Q: Which surface does the minibinder cover on this DUF5625 family protein from Pseudomonadaceae?

Target: MKNLLTLLLMTIATYGCSNEKDSILIPINSENTESNFTIKEPDSYTLALAFACDCEGNPEKLDKFSRDITGFIRDKERGIGSIQTSVTITIKNSKNEFTRKTYIENGSSGSIYTKLEEQDLKVSLRVLNGLPNLKNGDYSIKIENLSPTDIFEKYRTFILINHINPKV

Starting binder: MRIPTFQFKVPAPKSDEAFDVAELIEELAKKHNILVIYPGPGKGLEDQKKAYERLKKEVEELQ

A model of the two together, with the target as the first chain:
């Protein structure tokens, strides 16, 4: 973990929007824990766990979602009171190159509002890792949920893969 | 599936006043389907105000 946080802080200093880029959402549940995705543009990417809430017009539902995923946001440390997730993610490319790592996370490190299947969703992110210098091509991803609570059953869940370098 | 996104990186708020501004950031980002990322340490009110003003300018450029 040496200096990865410092490097991230240096890029945050810009405080700006990137150009529009495709982000990849991969639905996951207890039945479909393996999927494929395509990288069209070589780049460094962010890998995140994403939880969705169809909370529009329902503040009680939104509050519960926020406490479960984000925790008590006005405390000095994010994630207090949120549900901890533990997942093992395996990523392979067509040449059997392979990354396998277990992630234990709580709280939220981002959000997006988007529309899927005619539902307005709030999507909260837990960034898991960087995927540096991903080449274009086809990849497979497998997710194993090791959390004590089956979070896939509680909230609609995705893997999000998005560009980390907004200028390139 | 693929969704088009515009990514906006902002410091995490660390005071009640900074959180109030962060809520304005979230509301504006919601309107424009902007992906908001909090990858760094918490910052105070002035940094949050600067982030909000920058987001408003970026949104105007998207339109």
């Amino acid at each position: 973990m040496k200096n990865l946080l410092t490097l991230l802080l240096m890029t945050i200093a810009t405080y700006g929007c990137s150009n529009e880029k495709d982000s990849i959402l991969i639905p996951i549940n207890s039945e479909n824990t393996e999927s494929n995705f395509t990288i069209k543009e070589p780049d460094s990417y962010t890998l995140a766990l994403a939880f969705a809430c169809d909370c529009e017009g329902n503040p009680e539902k939104l509050d519960k979602f926020s406490r479960d995923i984000t925790g008590f946001i006005r405390d000095k440390e994010r994630g207090i009171g949120s549900i901890q997730t533990s997942v093992t993610i395996t990523i392979k490319n067509s040449k059997n190159e392979f990354t396998r790592k277990t992630y234990i996370e709580n709280g939220s490190s981002g959000s997006i509002y988007t529309k899927l299947e005619e539902q307005d969703l709030k999507v909260s992110l837990r960034v898991l890792n960087g995927l540096p210098n991903l080449k274009n091509g086809d990849y497979s991803i497998k997710i194993e949920n090791l959390s004590p609570t089956d979070i896939f059953e509680k909230y609609r869940t995705f893997i999000l893969i998005n560009h980390i370098n907004p200028k390139v | 599936m693929r969704i088009p996104t515009f990514q906006f990186k902002v410091p995490a708020p660390k005071s009640d006043e900074a959180f109030d501004v962060a809520e304005l950031i979230e509301e504006l980002a919601k309107k424009h389907n902007i992906l908001v990322i909090y990858p760094g340490p918490g910052k105070g009110l002035e940094d949050q105000k600067k982030a909000y003003e920058r987001l408003k300018k970026e949104v105007e450029e998207l339109q």

A: The binder's two strands pair with target strands around Ser23 and Ser111, and its first helix lies against the loop carrying target Arg74. All structures and outcomes here come from modelling, with no experimental test.

Q: What does I3V/Q7H/V36L do?

A: Binder Ile3 touches target Ser23, Leu25 and Thr114, Gln7 hydrogen-bonds to Ser18 and His163, and Val36 pairs with Ser111. The variant is predicted to bind more tightly and becomes the parent sequence. In a shifted pose, Val3 reaches target Ile112, Leu160 and Asn162, His7 meets Ile164 and Pro166, and Leu36 keeps the pairing. New nonpolar contact may help.

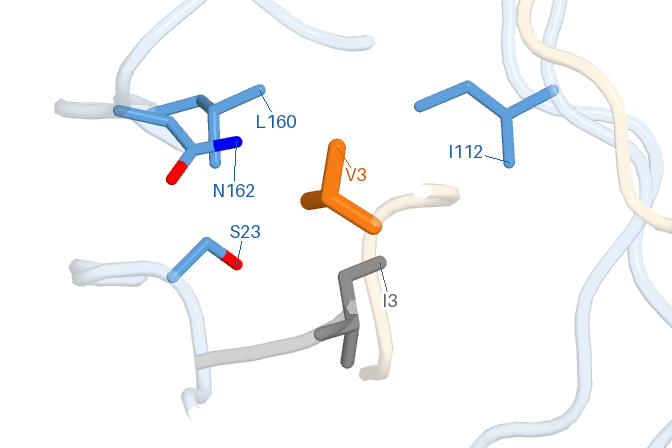
I3V (old side chain gray, new orange) with target Ser23, Ile112, Leu160 and Asn162 in blue. Each close-up shows one of several predicted models, with close polar atoms joined by dashes; the text counts only contacts that most of the models share.

Q: And P4V/P11S/E58Y?

A: Binder Pro4 touches target Ile112, while Pro11 and Glu58 have no lasting partner. These changes are predicted to stabilize the complex and are kept. Val4 lies against target Asn19 and Glu20, Tyr58 reaches Val168, and Ser11 stays free. Valine suits a strand better than proline, which may contribute.

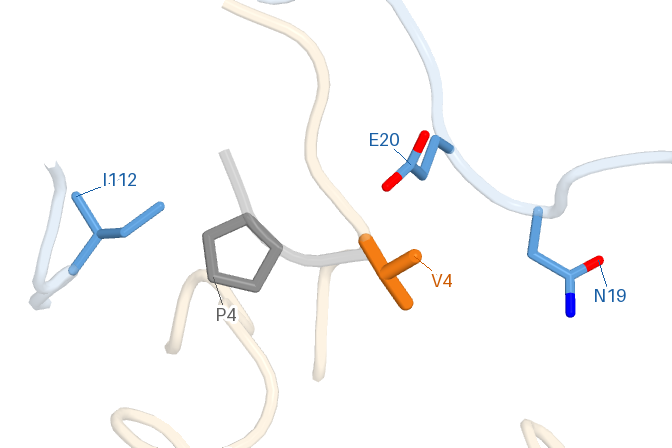
P4V with target Asn19, Glu20 and Ile112.

Q: What about K9Q?

A: Binder Lys9, in a loop, makes no steady target contact. The variant is far less likely to bind, by the model. Gln9 grazes target Pro166 and Lys167, the pose moves, and binder Val3 loses its pairing with Lys21. The contacts don't explain why lysine matters.

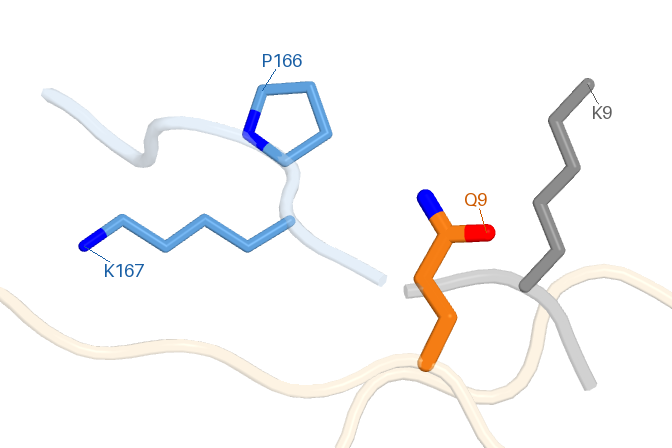
K9Q with target Pro166 and Lys167.

Q: How does V4L/F19L/E26V fare?

A: Binder Val4 touches target Asn19 and Glu20, Phe19 rests against Phe72, Ile73 and Arg74, and Glu26 hydrogen-bonds to Ser111. Predicted binding is much weaker. No reliable placement emerges; losing an aromatic ring and a hydrogen bond could both matter.

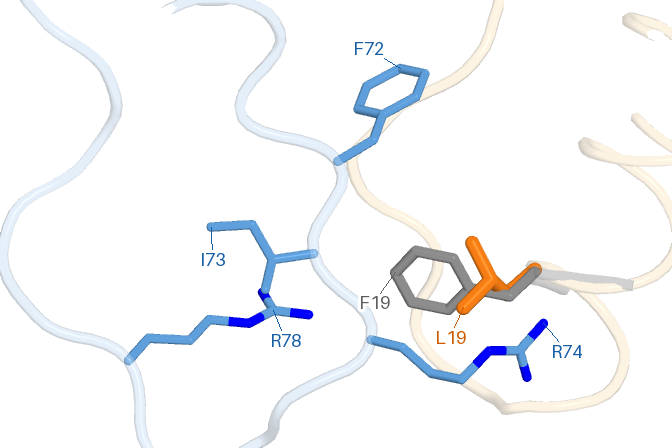
F19L overlaid on the parent's pose, with target Phe72, Ile73, Arg74 and Arg78.

Q: What happens with F6L/P13W/R54M?

A: Binder Phe6 contacts target Val168, Arg54 skims it, and Pro13 meets Phe72. The changes are predicted to destabilize the complex greatly. The binder shifts: Leu6 only brushes target Lys167, Trp13 grazes Ile73 and Lys76, and Met54 has no steady partner. Two nonpolar contacts seem to go unreplaced.

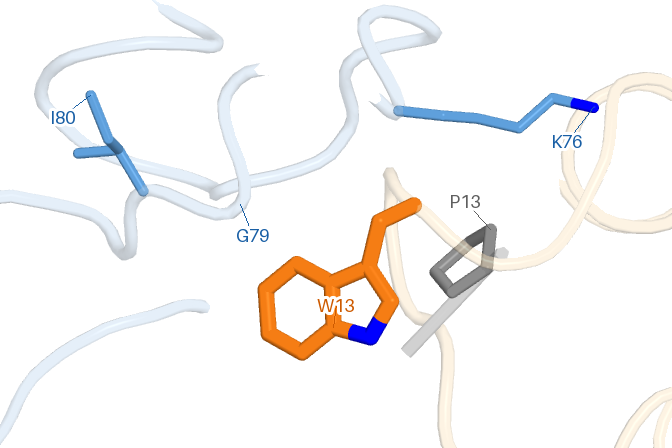
P13W with target Lys76, Gly79 and Ile80.

Q: And the reversal L36V?

A: Binder Leu36 pairs through its backbone with target Ser111. Valine is predicted to bind far more weakly. That pairing survives, but binder Glu26, Ile37 and Tyr38 lose contacts with target Ser111, Val127 and Ser108, respectively. Leucine may help position its neighbours.

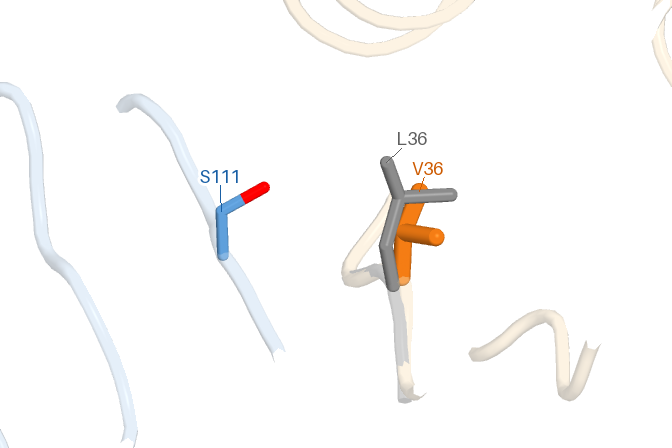
L36V with target Ser111.

Q: What does F19L/E26S give?

A: Binder Phe19 lies on the target's Phe72 loop, and Glu26 bonds to Ser111. By the model, binding is much less likely. The binder finds no dependable position, perhaps because both shorter side chains fall short of their partners.

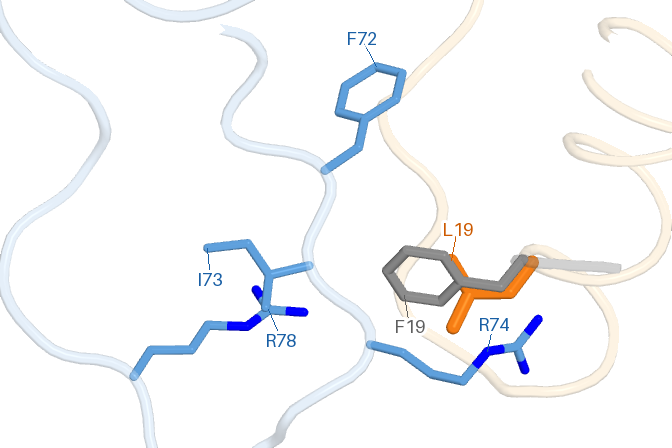
F19L overlaid on the parent's pose, with target Phe72, Ile73, Arg74 and Arg78.

Q: What about R2N/K30N/L35V?

A: Binder Arg2 forms salt bridges with target Glu20 and Asp22, Lys30 forms one with Glu56 and touches Tyr113, and Leu35 contacts Ile112 and Leu125. Strong destabilization of the complex is predicted. The pose is uncertain; neutral asparagines cannot form those bridges, and valine has less reach.

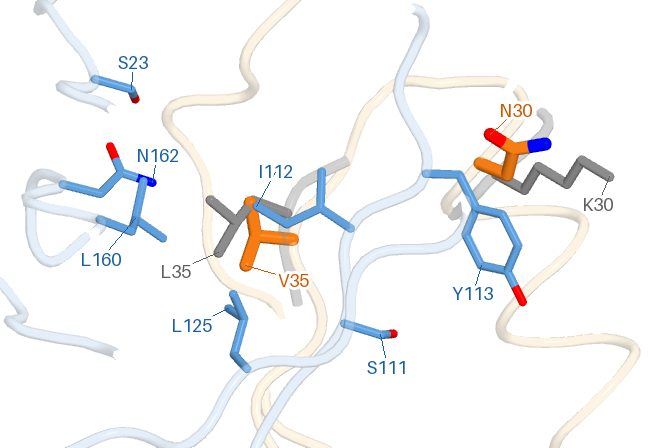
L35V and K30N amid target residues including Ile112, Tyr113 and Leu125.

Q: And R2Q/D20E/Y58F?

A: Binder Arg2 bridges to target Glu20 and Asp22, Asp20 bridges to Arg74, and Tyr58 touches Val168. This variant is predicted to bind much more weakly, with no trustworthy pose. Losing arginine's charge is a plausible cause, though not isolated.

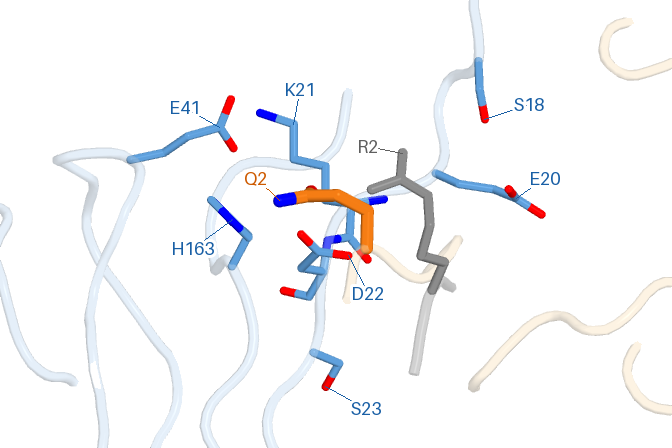
R2Q overlaid on the parent's pose, with target residues including Glu20, Lys21 and Asp22.

Q: How does D20N/L35M/L36I compare?

A: Binder Asp20 bridges to target Arg74, Leu35 touches Ile112 and Leu125, and Leu36 pairs with Ser111. The model makes binding far less likely. Met35 and Ile36 keep those partners, but Asn20 offers only a hydrogen bond, and the shifted binder loses Met1's pairing with target Ser23. Lost charge, or branching next to the backbone as with Val36, may be responsible.

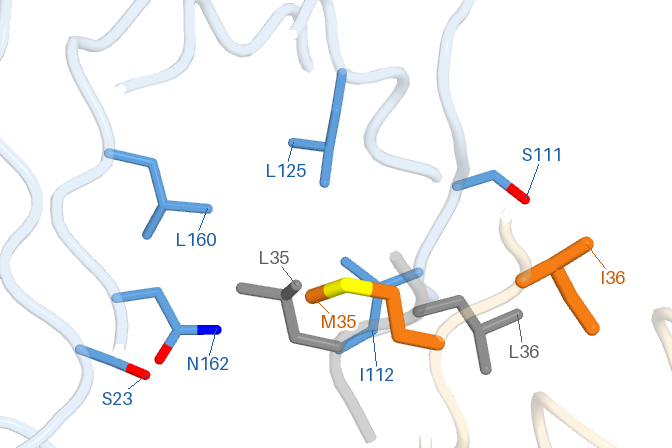
L35M and L36I with target residues including Ser111, Ile112 and Leu125.

Q: What does F19E do alone?

A: Binder Phe19 sits against target Phe72, Ile73 and Arg74. Glutamate is predicted to destabilize the complex severely, leaving no credible placement. Despite the nearby arginine, this patch appears to need a large nonpolar group.

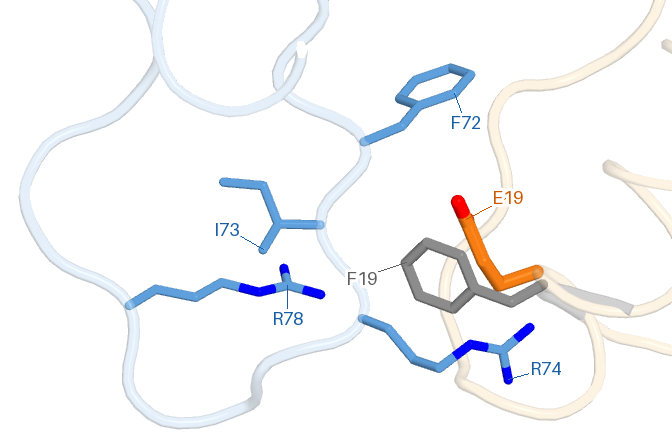
F19E overlaid on the parent's pose, with target Phe72, Ile73, Arg74 and Arg78.

Q: And Y58E?

A: Tyr58, on the binder's second helix, touches target Val168. Predicted binding is weaker. Glu58 holds no target contact, suggesting that the ring usefully covers the nonpolar valine.

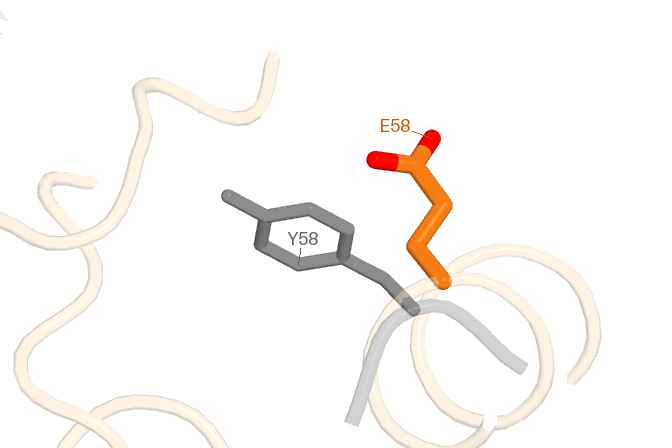
Y58E, with no target residue near enough to draw.

Q: What about V10L?

A: Binder Val10, in a loop, has no regular target partner. The variant is more likely to bind, by the model, and becomes the parent sequence. Leu10 reaches target Phe72, so its extra length probably adds hydrophobic contact.

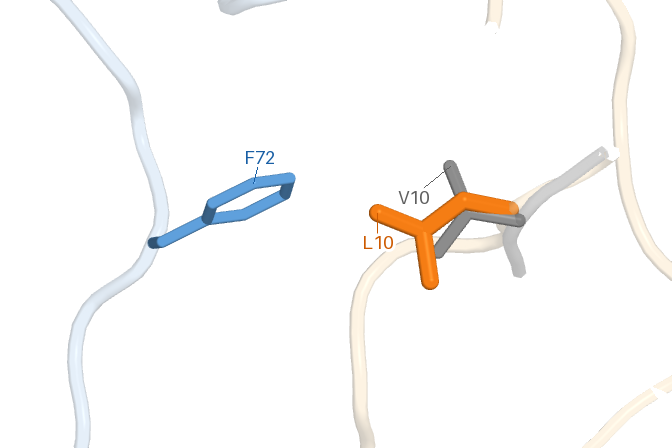
V10L with target Phe72.

Q: How does S15T/F19L/I37V fare?

A: Binder Ser15 has no steady partner, Phe19 covers the Phe72 loop, and Ile37 touches target Val127. Much weaker binding is predicted. In an altered pose, Thr15 stays free, Leu19 misses target Ile73, and Val37 trades Val127 for faint contact with Ser109 and Gly110. Smaller side chains may fill the interface poorly.

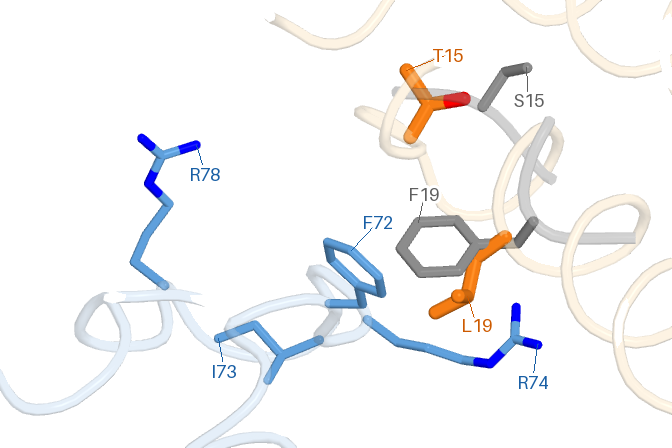
F19L and S15T with target Phe72, Ile73, Arg74 and Arg78.

Q: And P39I/Q48Y?

A: Binder Pro39 just brushes target Ser109, and Gln48 has no lasting contact. The pair is predicted to stabilize the complex and is carried forward. Ile39 takes over target Val127 from binder Ile37, while Tyr48 stays off the interface. A strand-friendly hydrophobic residue may explain the gain, though neither change is isolated.

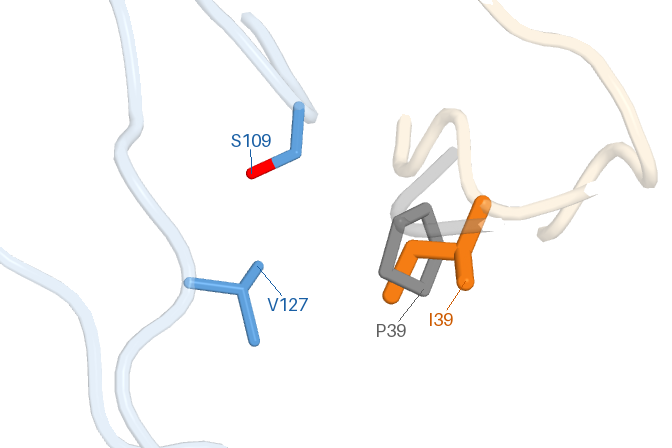
P39I with target Ser109 and Val127.

Q: What does E23Q/Y38F do?

A: Binder Glu23 bridges to target Arg74, and Tyr38 pairs with Ser109 and touches Gly110. Predicted binding is essentially unchanged, and the parent sequence stays. Gln23 still hydrogen-bonds to Arg74 and Phe38 keeps tyrosine's contacts, so the charge and hydroxyl seem dispensable.

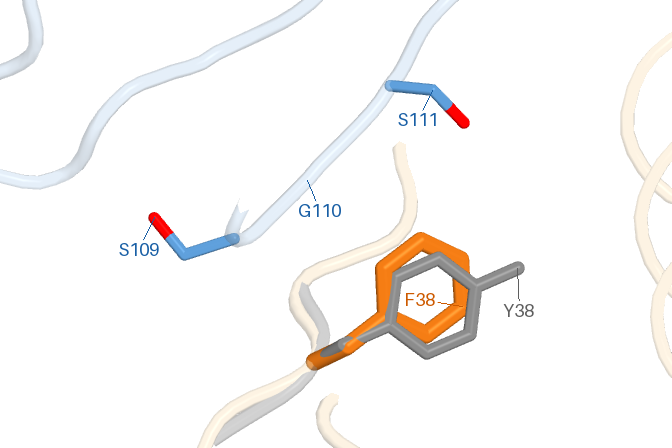
Y38F with target Ser109, Gly110 and Ser111.

Q: Which design is best overall?

A: The one carrying I3V/P4V/Q7H/V10L/P11S/V36L/P39I/Q48Y/E58Y, which has a confidently modelled interface and is predicted to bind far more tightly than the start.

Its sequence: MRVVTFHFKLSAPKSDEAFDVAELIEELAKKHNILLIYIGPGKGLEDYKKAYERLKKYVEELQ

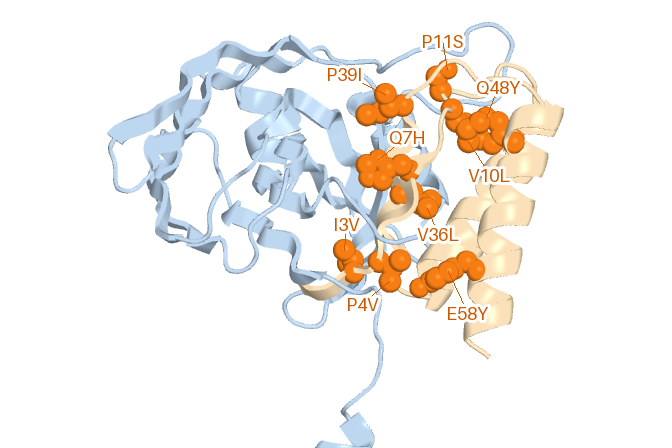
The final complex, target pale blue and binder pale orange, with changed side chains as orange spheres.

Q: What does this target want from a binder?

A: The predictions favor backbone pairing from binder Met1, Val3, Leu36 and Tyr38, with nonpolar side chains around it: Val3 and Leu35 at target Ile112, Ile39 at Val127, and Tyr58 at Val168. Near target Phe72, they favor aromatic Phe19 and leucine at binder position 10.

They also favor complementary charges, with binder Arg2 at target Asp22, Asp20 at Arg74 and Lys30 at Glu56, plus Glu26's hydrogen bond to Ser111, although these positions change only in combinations. The single changes to avoid are glutamate at binder position 19 or 58, valine at 36 and glutamine at 9. Leucine at 19 is also suspect, since every variant carrying it is predicted to bind far more weakly.